Design review of a nanobody against a DUF1801 domain-containing protein from Ideonella

Target sequence: MDEGAAAVQAWIEDWPDAAVRQRLRDIRALLQRCVPDGQERLSYRMPTMFRGGVVLHYAAFQQHIGLYPPVRDAALRARLAPWAGPKGNLQLRHDQPLPMDLIEAVVRARLAEQRR

Starting nanobody, numbered sequentially along the chain: QVQLVESGGGPVEAGGSLRLSCAASGRTADNFAMAWFRQAPGKEREFLSVLTWTDGSTSIADSVKGRFTMSRDPAKITVYLQMNGLKPEDTAVYYCAALLEELVEYVNSYYFLYDWGQGTQVTVSS

Here is the predicted structure of the unmutated complex.
């Protein structure tokens, strides 16, 4: 396990709430599946997947998990509106199911944005 | 990692002014913010101001509103804190921080998600 991946794993496993840790693991696994040639490290002190540039930062907060940066695709942004914060970042509340199909769409959109 | 270097601190007489600078280098996010904090001896770190880089907008803590102003040099990744009417209670180490722009609403809560500078000492004599 390289140093960046170890740091991401440690960050996630150090989170105090077990249910939130599992949500973080699920998001990490999704990113690893979508970006098998990607690199993980902490960036801005939070778990981050890279493939050249940032694919996605993710972190837990008291009441939600945040995903950054926002996607640019207008149709996808409209679908994400129920989970969107003021700047289009995603706020995935702990008291609601994770919309894993939409999170995957976000990851795919971010990858497409990098290829351009 | 963003690397932050503060400068401009030092001794100043009460009623005087200082301008602090913080230069950022390294890999920045496209959407980031920079903030000023201070920590007086024996006290917890106190939020002072945050600037959102994409539009230059600022927010200033009530405790220093009217005396402190945050600004930026758009030609380089540098922010400033102009401090006027300094008082002995402003004596502190002043810290610069960098954070994702989307975290500005949490700027006073989640310090562990920020990159920090080393700090610059401001000492206000009476």

All structures and binding changes described here are computed predictions, not experimental observations.

Trial 1. The binder changes from T to N at position 52 in CDR2 and from V to I at position 107 in CDR3. T52 only grazes the target's K87, and V107 has no lasting target contact. The pair is predicted to leave binding about the same, so the starting design remains the parent. The new residues are just as peripheral as the old, which probably explains the indifference. Elsewhere, binder R27 gains packing against target R41, while binder E101 loses its packing against K87.

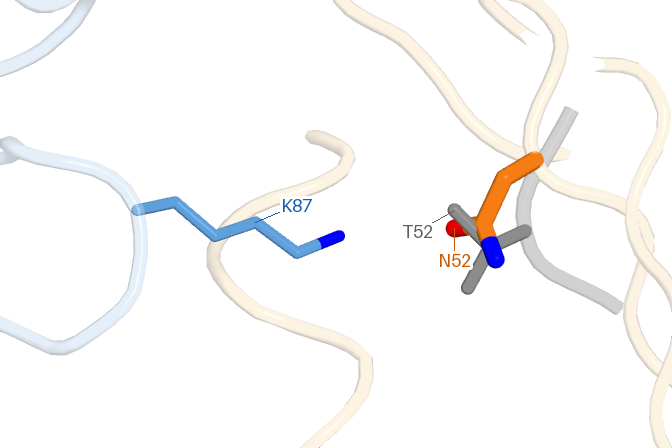
T to N at position 52 beside target K87, with the old side chain in gray, the new one in orange and the target in blue. Throughout, dashed lines are the polar contacts of just the one model drawn; the description keeps to bonds found in a majority of the models.

Trial 2. The mutation is A to L at position 29 in CDR1, where the alanine rests against target Y44 and hydrogen-bonds to it through its backbone. Predicted binding hardly moves, and the parent stays. L29 still meets Y44 but lacks the hydrogen bond. The binder's Q1 gains a hydrogen bond to the backbone of target L42, and its L103 loses contact with target F61. These gains and losses may cancel.

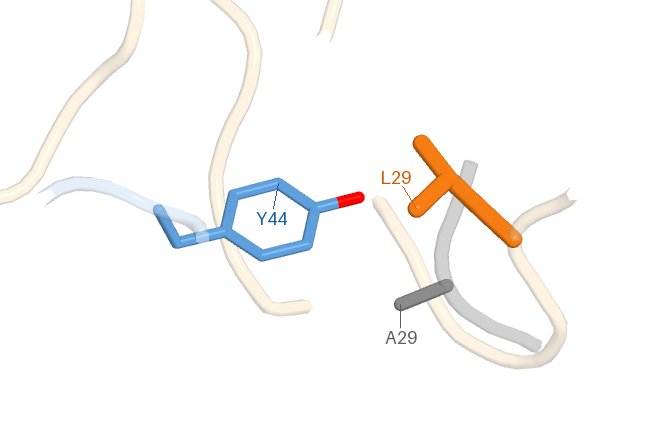
A to L at position 29, with target Y44.

Trial 3. CDR3 takes L to Q at position 99 and D to E at position 115. L99 brushes target Y44, and D115 brushes Y44 and R45. Binding is predicted to stay roughly level, and neither mutation is kept. Q99 packs against Y44 and hydrogen-bonds to its backbone, and E115 does the same with both Y44 and R45. However, binder E101 loses packing with target K87, and binder L113 with target M46. The new bonds may do little more than replace bonds to water.

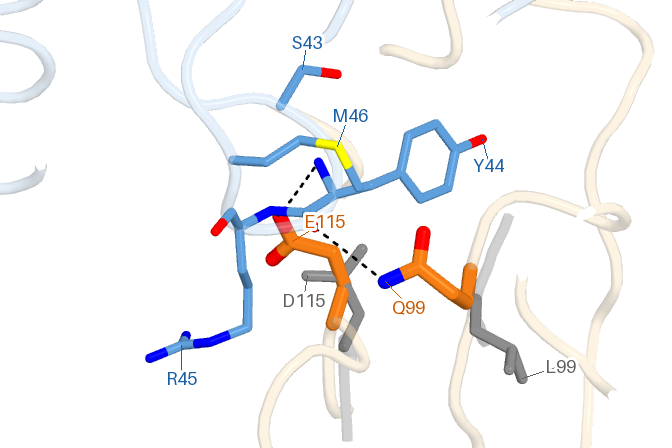
L to Q at position 99 and D to E at position 115, with target S43, Y44, R45 and M46.

Trial 4. This trial combines L to I at position 99 with L to N at position 103. L99 is barely in reach of target Y44, whereas L103 lies against the rings of target F61 and Y68. The combination is predicted to diminish binding and is dropped. The variant has no reliable modelled placement, so its contacts cannot be read. A polar amide is a poor substitute for leucine on an aromatic surface, making N103 the likelier cause, though this trial does not separate the two.

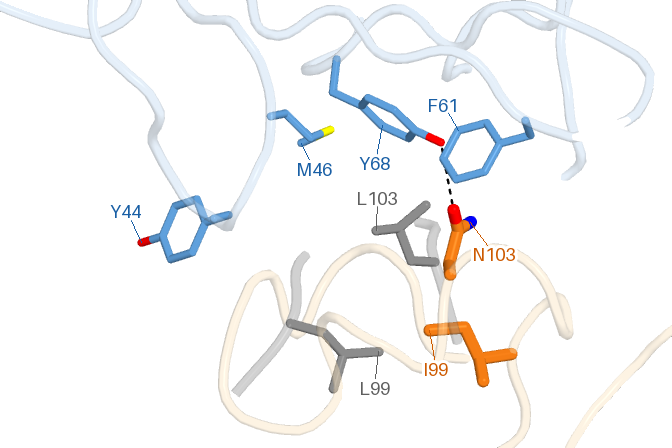
L to I at position 99 and L to N at position 103, with target Y44, M46, F61 and Y68.

Trial 5. Near the end of CDR3, the binder goes from Y to K at position 114, where the tyrosine only skims target R45. This is predicted to boost binding, and the variant becomes the parent. K114 forms a salt bridge with D14 on a target helix, and its backbone hydrogen-bonds to R45. The binder also shifts, bringing its A98 against Y44, L103 against M46 and W116 against R45. Its R27 no longer sits near the like-charged target R41, while packing of E101 with K87 and Y110 with F61 is lost. A long, positive side chain reaching an acidic partner plausibly anchors the new arrangement.

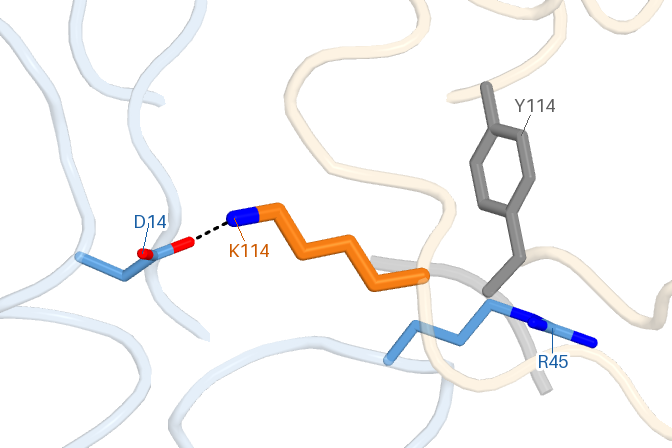
Y to K at position 114, with target D14 and R45 and the old binder overlaid on the new pose.

Trial 6. Next comes L to I at position 103, whose leucine now touches target M46, F61 and Y68. The model predicts a boost in binding, and I103 is carried forward. Isoleucine keeps F61 and Y68 but gives up M46, so the contacts alone do not explain the gain. Its branch close to the backbone may fit the rings better or steady the loop while preserving hydrophobic character.

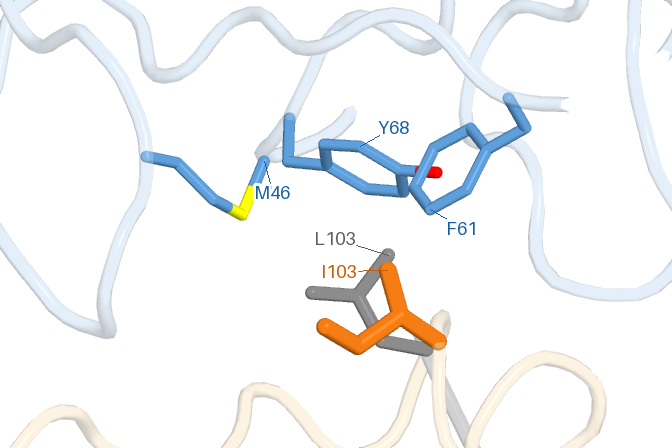
L to I at position 103, with target M46, F61 and Y68.

Trial 7. The CDR3 mutations are Y to I at position 106 and N to D at position 108. Y106 sits against target F61 and H64, and N108 has no persistent partner. Together they are predicted to diminish binding, so the parent is unchanged. I106 retains F61 but loses H64, and D108 remains out of contact. Either the reduced packing or the added negative charge could be responsible.

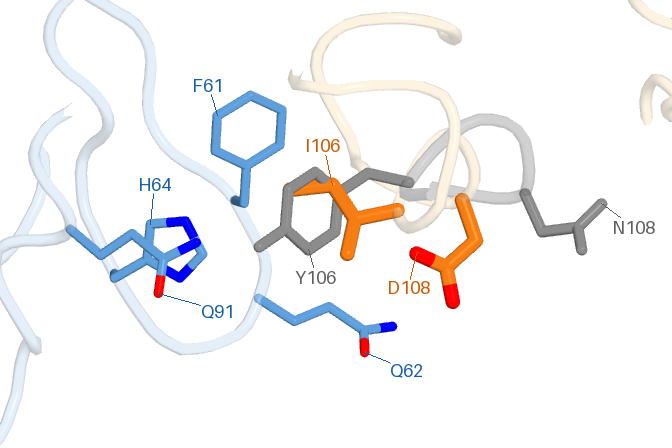
Y to I at position 106 and N to D at position 108, with target F61, Q62, H64 and Q91.

Trial 8. V to I at position 107 is now tried alone, at a site where the valine makes no sustained target contact. No appreciable change in binding is predicted, and the parent keeps valine. I107 does not engage the target either, so its extra methyl group apparently has nothing to work against.

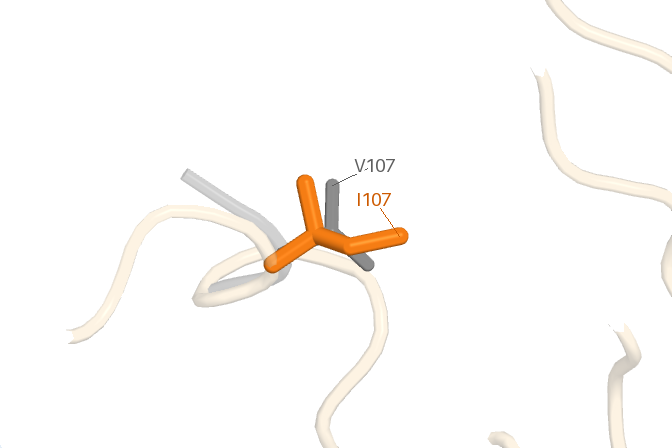
V to I at position 107, with no target residue near enough to draw.

Trial 9. Four CDR3 mutations arrive together: E to A at position 102, E to D at position 105, Y to I at position 106 and S to W at position 109. In the parent, E102 lies against target Y68, K87 and N89, E105 has no stable contact, Y106 meets F61 and H64, and S109 grazes F61. The set is predicted to boost binding, and all four enter the parent. A102 keeps only Y68, D105 forms a salt bridge with K87, I106 holds both F61 and H64, and W109 still only grazes F61. Binder F112 also gains packing against target W15. Trimming position 102 may help the acid at 105 reach K87, but no single mutation can be credited. I106 evidently can work, so its part in trial 7 either depended on context or was smaller than that of D108.

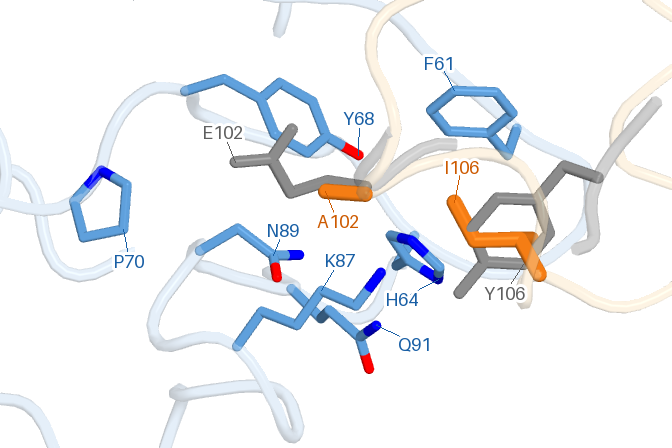
E to A at position 102 and Y to I at position 106, with target F61, H64, Y68, K87 and N89 among the residues drawn.

Trial 10. The single mutation is F to S at position 112, whose ring nestles against target W15, F61 and Q62. It is predicted to diminish binding sharply and is discarded. S112 has no lasting contact with the target. A small polar side chain cannot cover the surface that phenylalanine buries, and that lost hydrophobic packing is the likely cost.

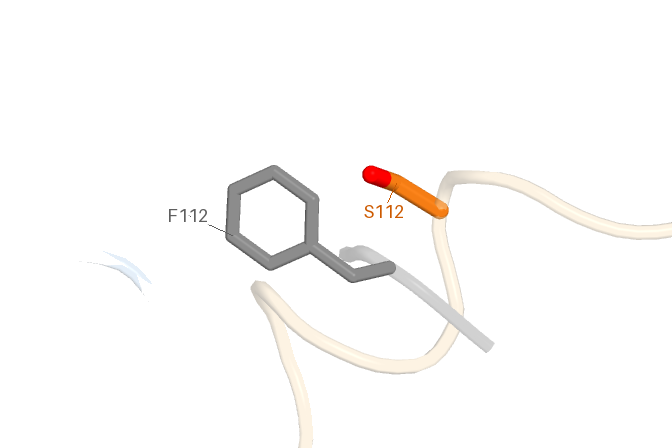
F to S at position 112, with the old binder overlaid on the new pose and no target residue near enough to draw.

Trial 11. The binder receives I to L at position 103, N to D at position 108, F to Y at position 112 and K to I at position 114. I103 touches target F61 and Y68, N108 now hydrogen-bonds to Q62, and F112 meets W15, F61 and Q62. K114 bridges to D14, packs against W11, and hydrogen-bonds with the W11 backbone and, through its own backbone, R45. Predicted binding is greatly diminished, and the parent stands. The model cannot place this variant with confidence. Isoleucine cannot replace the lysine's salt bridge, and L103 reverses an earlier gain, but the other two mutations may also contribute.

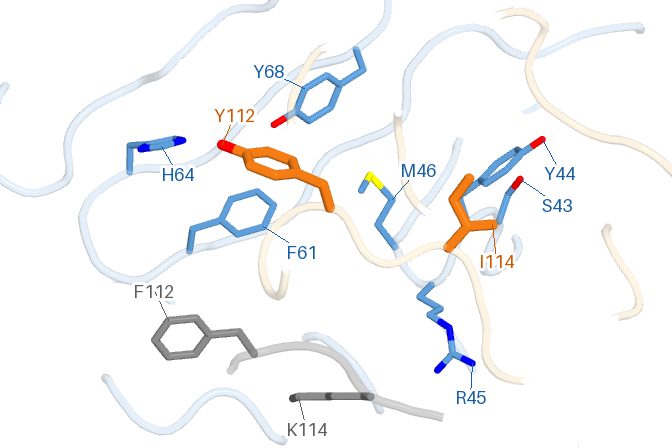
F to Y at position 112 and K to I at position 114, overlaid on the parent's pose, with target residues including Y44, R45, M46 and F61.

Trial 12. Adjacent CDR3 residues change, L to I at position 100 and E to Y at position 101. L100 sits among target Y44, M46, H57 and Y68, and E101 forms a salt bridge with K87. The pair is predicted to diminish binding severely and is not kept. No dependable pose emerges. Tyrosine removes the charge facing K87, and isoleucine may fit badly where leucine is closely surrounded, although their separate effects are unknown.

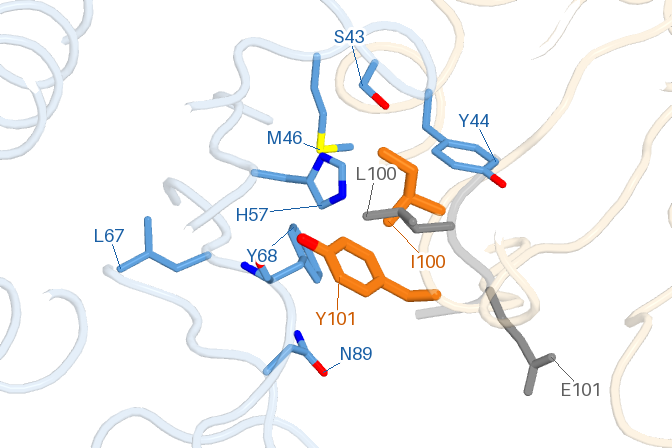
L to I at position 100 and E to Y at position 101, overlaid on the parent's pose, with target residues including Y44, M46, H57 and Y68.

Trial 13. The mutations are D to W at position 105 and K to Y at position 114. D105 pairs with target K87, while K114 pairs with D14 and also contacts W11 and R45. The model expects much diminished binding, so the parent is retained. The variant's position on the target is uncertain. Both mutations exchange a charge partner for a bulky ring, and Y114 undoes trial 5, so lost salt bridges are a reasonable explanation.

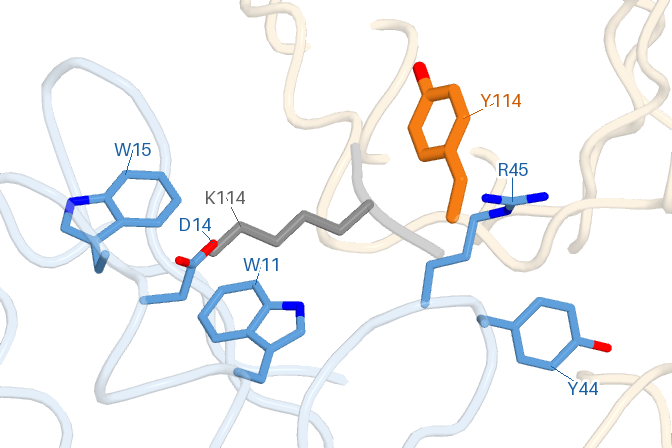
K to Y at position 114, overlaid on the parent's pose, with target W11, D14, W15, Y44 and R45.

Trial 14. L to I at position 99 returns on its own, with the leucine lightly touching target Y44 and R45. Binding is predicted to be essentially unchanged, and L99 stays. I99 only brushes Y44. In CDR1, A29 loses its hold on Y44, while T28 hydrogen-bonds to that residue and D30 packs against it and hydrogen-bonds to target H57. This tolerance points further toward N103 as the problem in trial 4, although the parent has since changed.

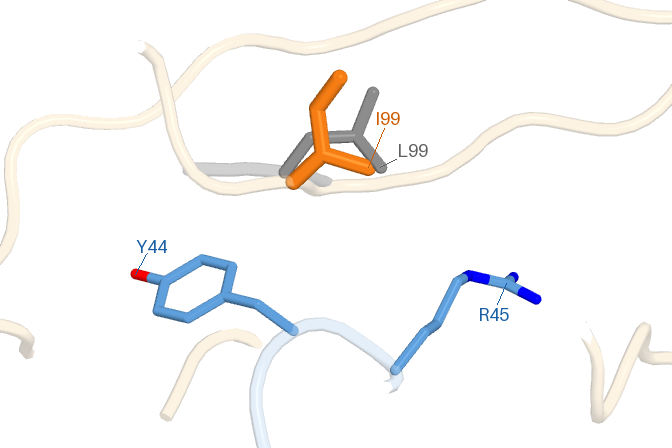
L to I at position 99, with target Y44 and R45.

Trial 15. This trial makes F to W at position 32 in CDR1, along with E to Y at position 101, D to W at position 105 and F to L at position 112. F32 rests on target Y44, both acids pair with K87, and F112 lies against W15, F61 and Q62. The set is predicted to diminish binding greatly and is left behind. There is no trustworthy pose to inspect. Removing both partners of K87 is a plausible cause, but crowding by W32 or poorer coverage by L112 could matter too.

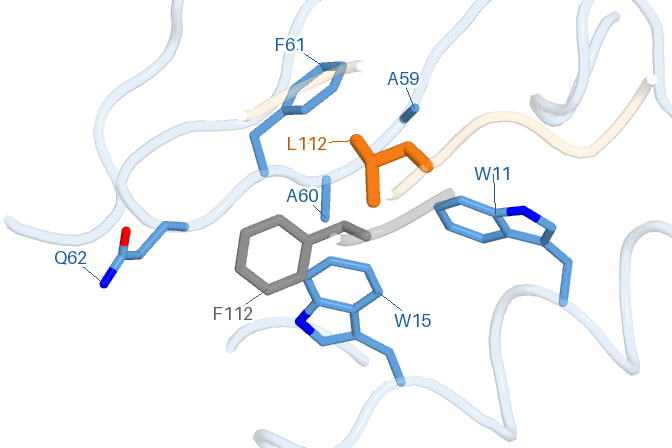
F to L at position 112, overlaid on the parent's pose, with target residues including W11, W15, F61 and Q62.

Trial 16. The binder takes R to S at position 27 in CDR1 and T to R at position 52 in CDR2. R27 just reaches target Y44, and T52 has no regular contact. The pair is predicted to boost binding and becomes the parent. S27 still only skims Y44, and R52 finds no steady partner. Binder Y111 gains packing against target Q62, while Q1 loses a hydrogen bond to target R41. The contacts do not clearly explain the gain, though removing a positive charge from the R41 side of the interface might help.

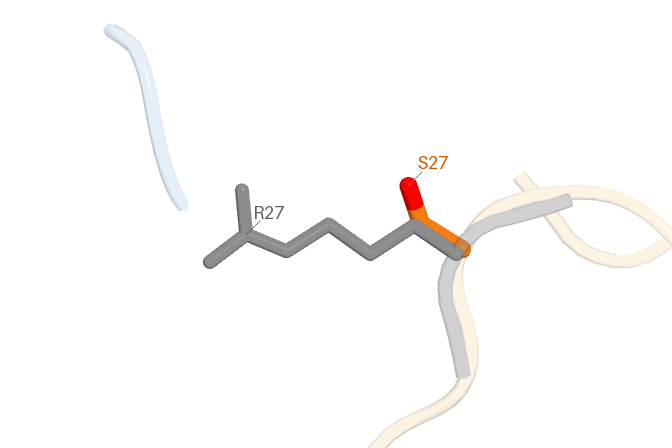
R to S at position 27, with no target residue near enough to draw.

Trial 17. At the base of CDR3, the mutation is A to W at position 98, where the alanine's methyl group meets target Y44. It is predicted to diminish binding drastically, and the parent keeps alanine. The model no longer settles on a credible complex. Tryptophan probably cannot fit without displacing Y44 or distorting the binder's loop.

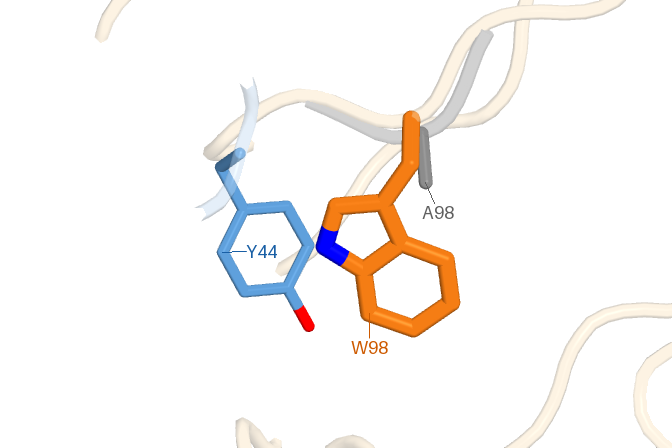
A to W at position 98, overlaid on the parent's pose, with target Y44.

The best design is the one from trial 16, with a confidently modelled interface and far better predicted binding than the start. It carries S27, R52, A102, I103, D105, I106, W109 and K114.

Final sequence: QVQLVESGGGPVEAGGSLRLSCAASGSTADNFAMAWFRQAPGKEREFLSVLRWTDGSTSIADSVKGRFTMSRDPAKITVYLQMNGLKPEDTAVYYCAALLEAIVDIVNWYYFLKDWGQGTQVTVSS

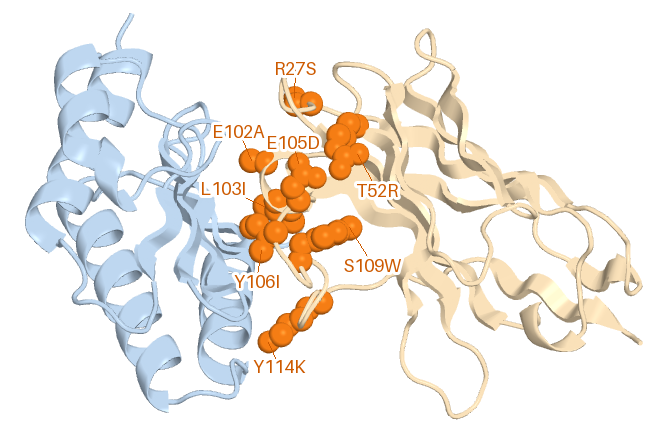
The final complex, with the target in pale blue, the binder in pale orange and side chains that differ from the start as orange spheres.

Against this target, the predictions favor a hydrophobic CDR3 surface flanked by complementary charges. Binder L100 sits among target Y44, M46, H57 and Y68, I103 covers F61 and Y68, and I106 meets F61 and H64. Isoleucine is preferred to leucine at 103. Position 112 needs a substantial side chain, with phenylalanine the best supported, and in the final model it rests on target W15 and P16. Nearby, binder N108 and Y111 engage target Q62.

For charge, the predictions favor lysine at 114 opposite target D14 and an acid facing target K87. E101 supplies that acid in the final model, where the D105 salt bridge no longer appears, though neither was mutated alone. Target Y44 is surrounded by binder V2, A29, F32 and A98, with 98 best kept small. Target R45 packs against binder A97 and W116 and hydrogen-bonds to the backbone at 114 and 115.

The predictions argue against serine at 112, a bulky ring at 98 and, less directly, a polar residue at 103 or uncharged replacements for the salt-bridging residues. The substitutions tried at 29, 99, 107 and 115 bring little predicted benefit, even when they add hydrogen bonds.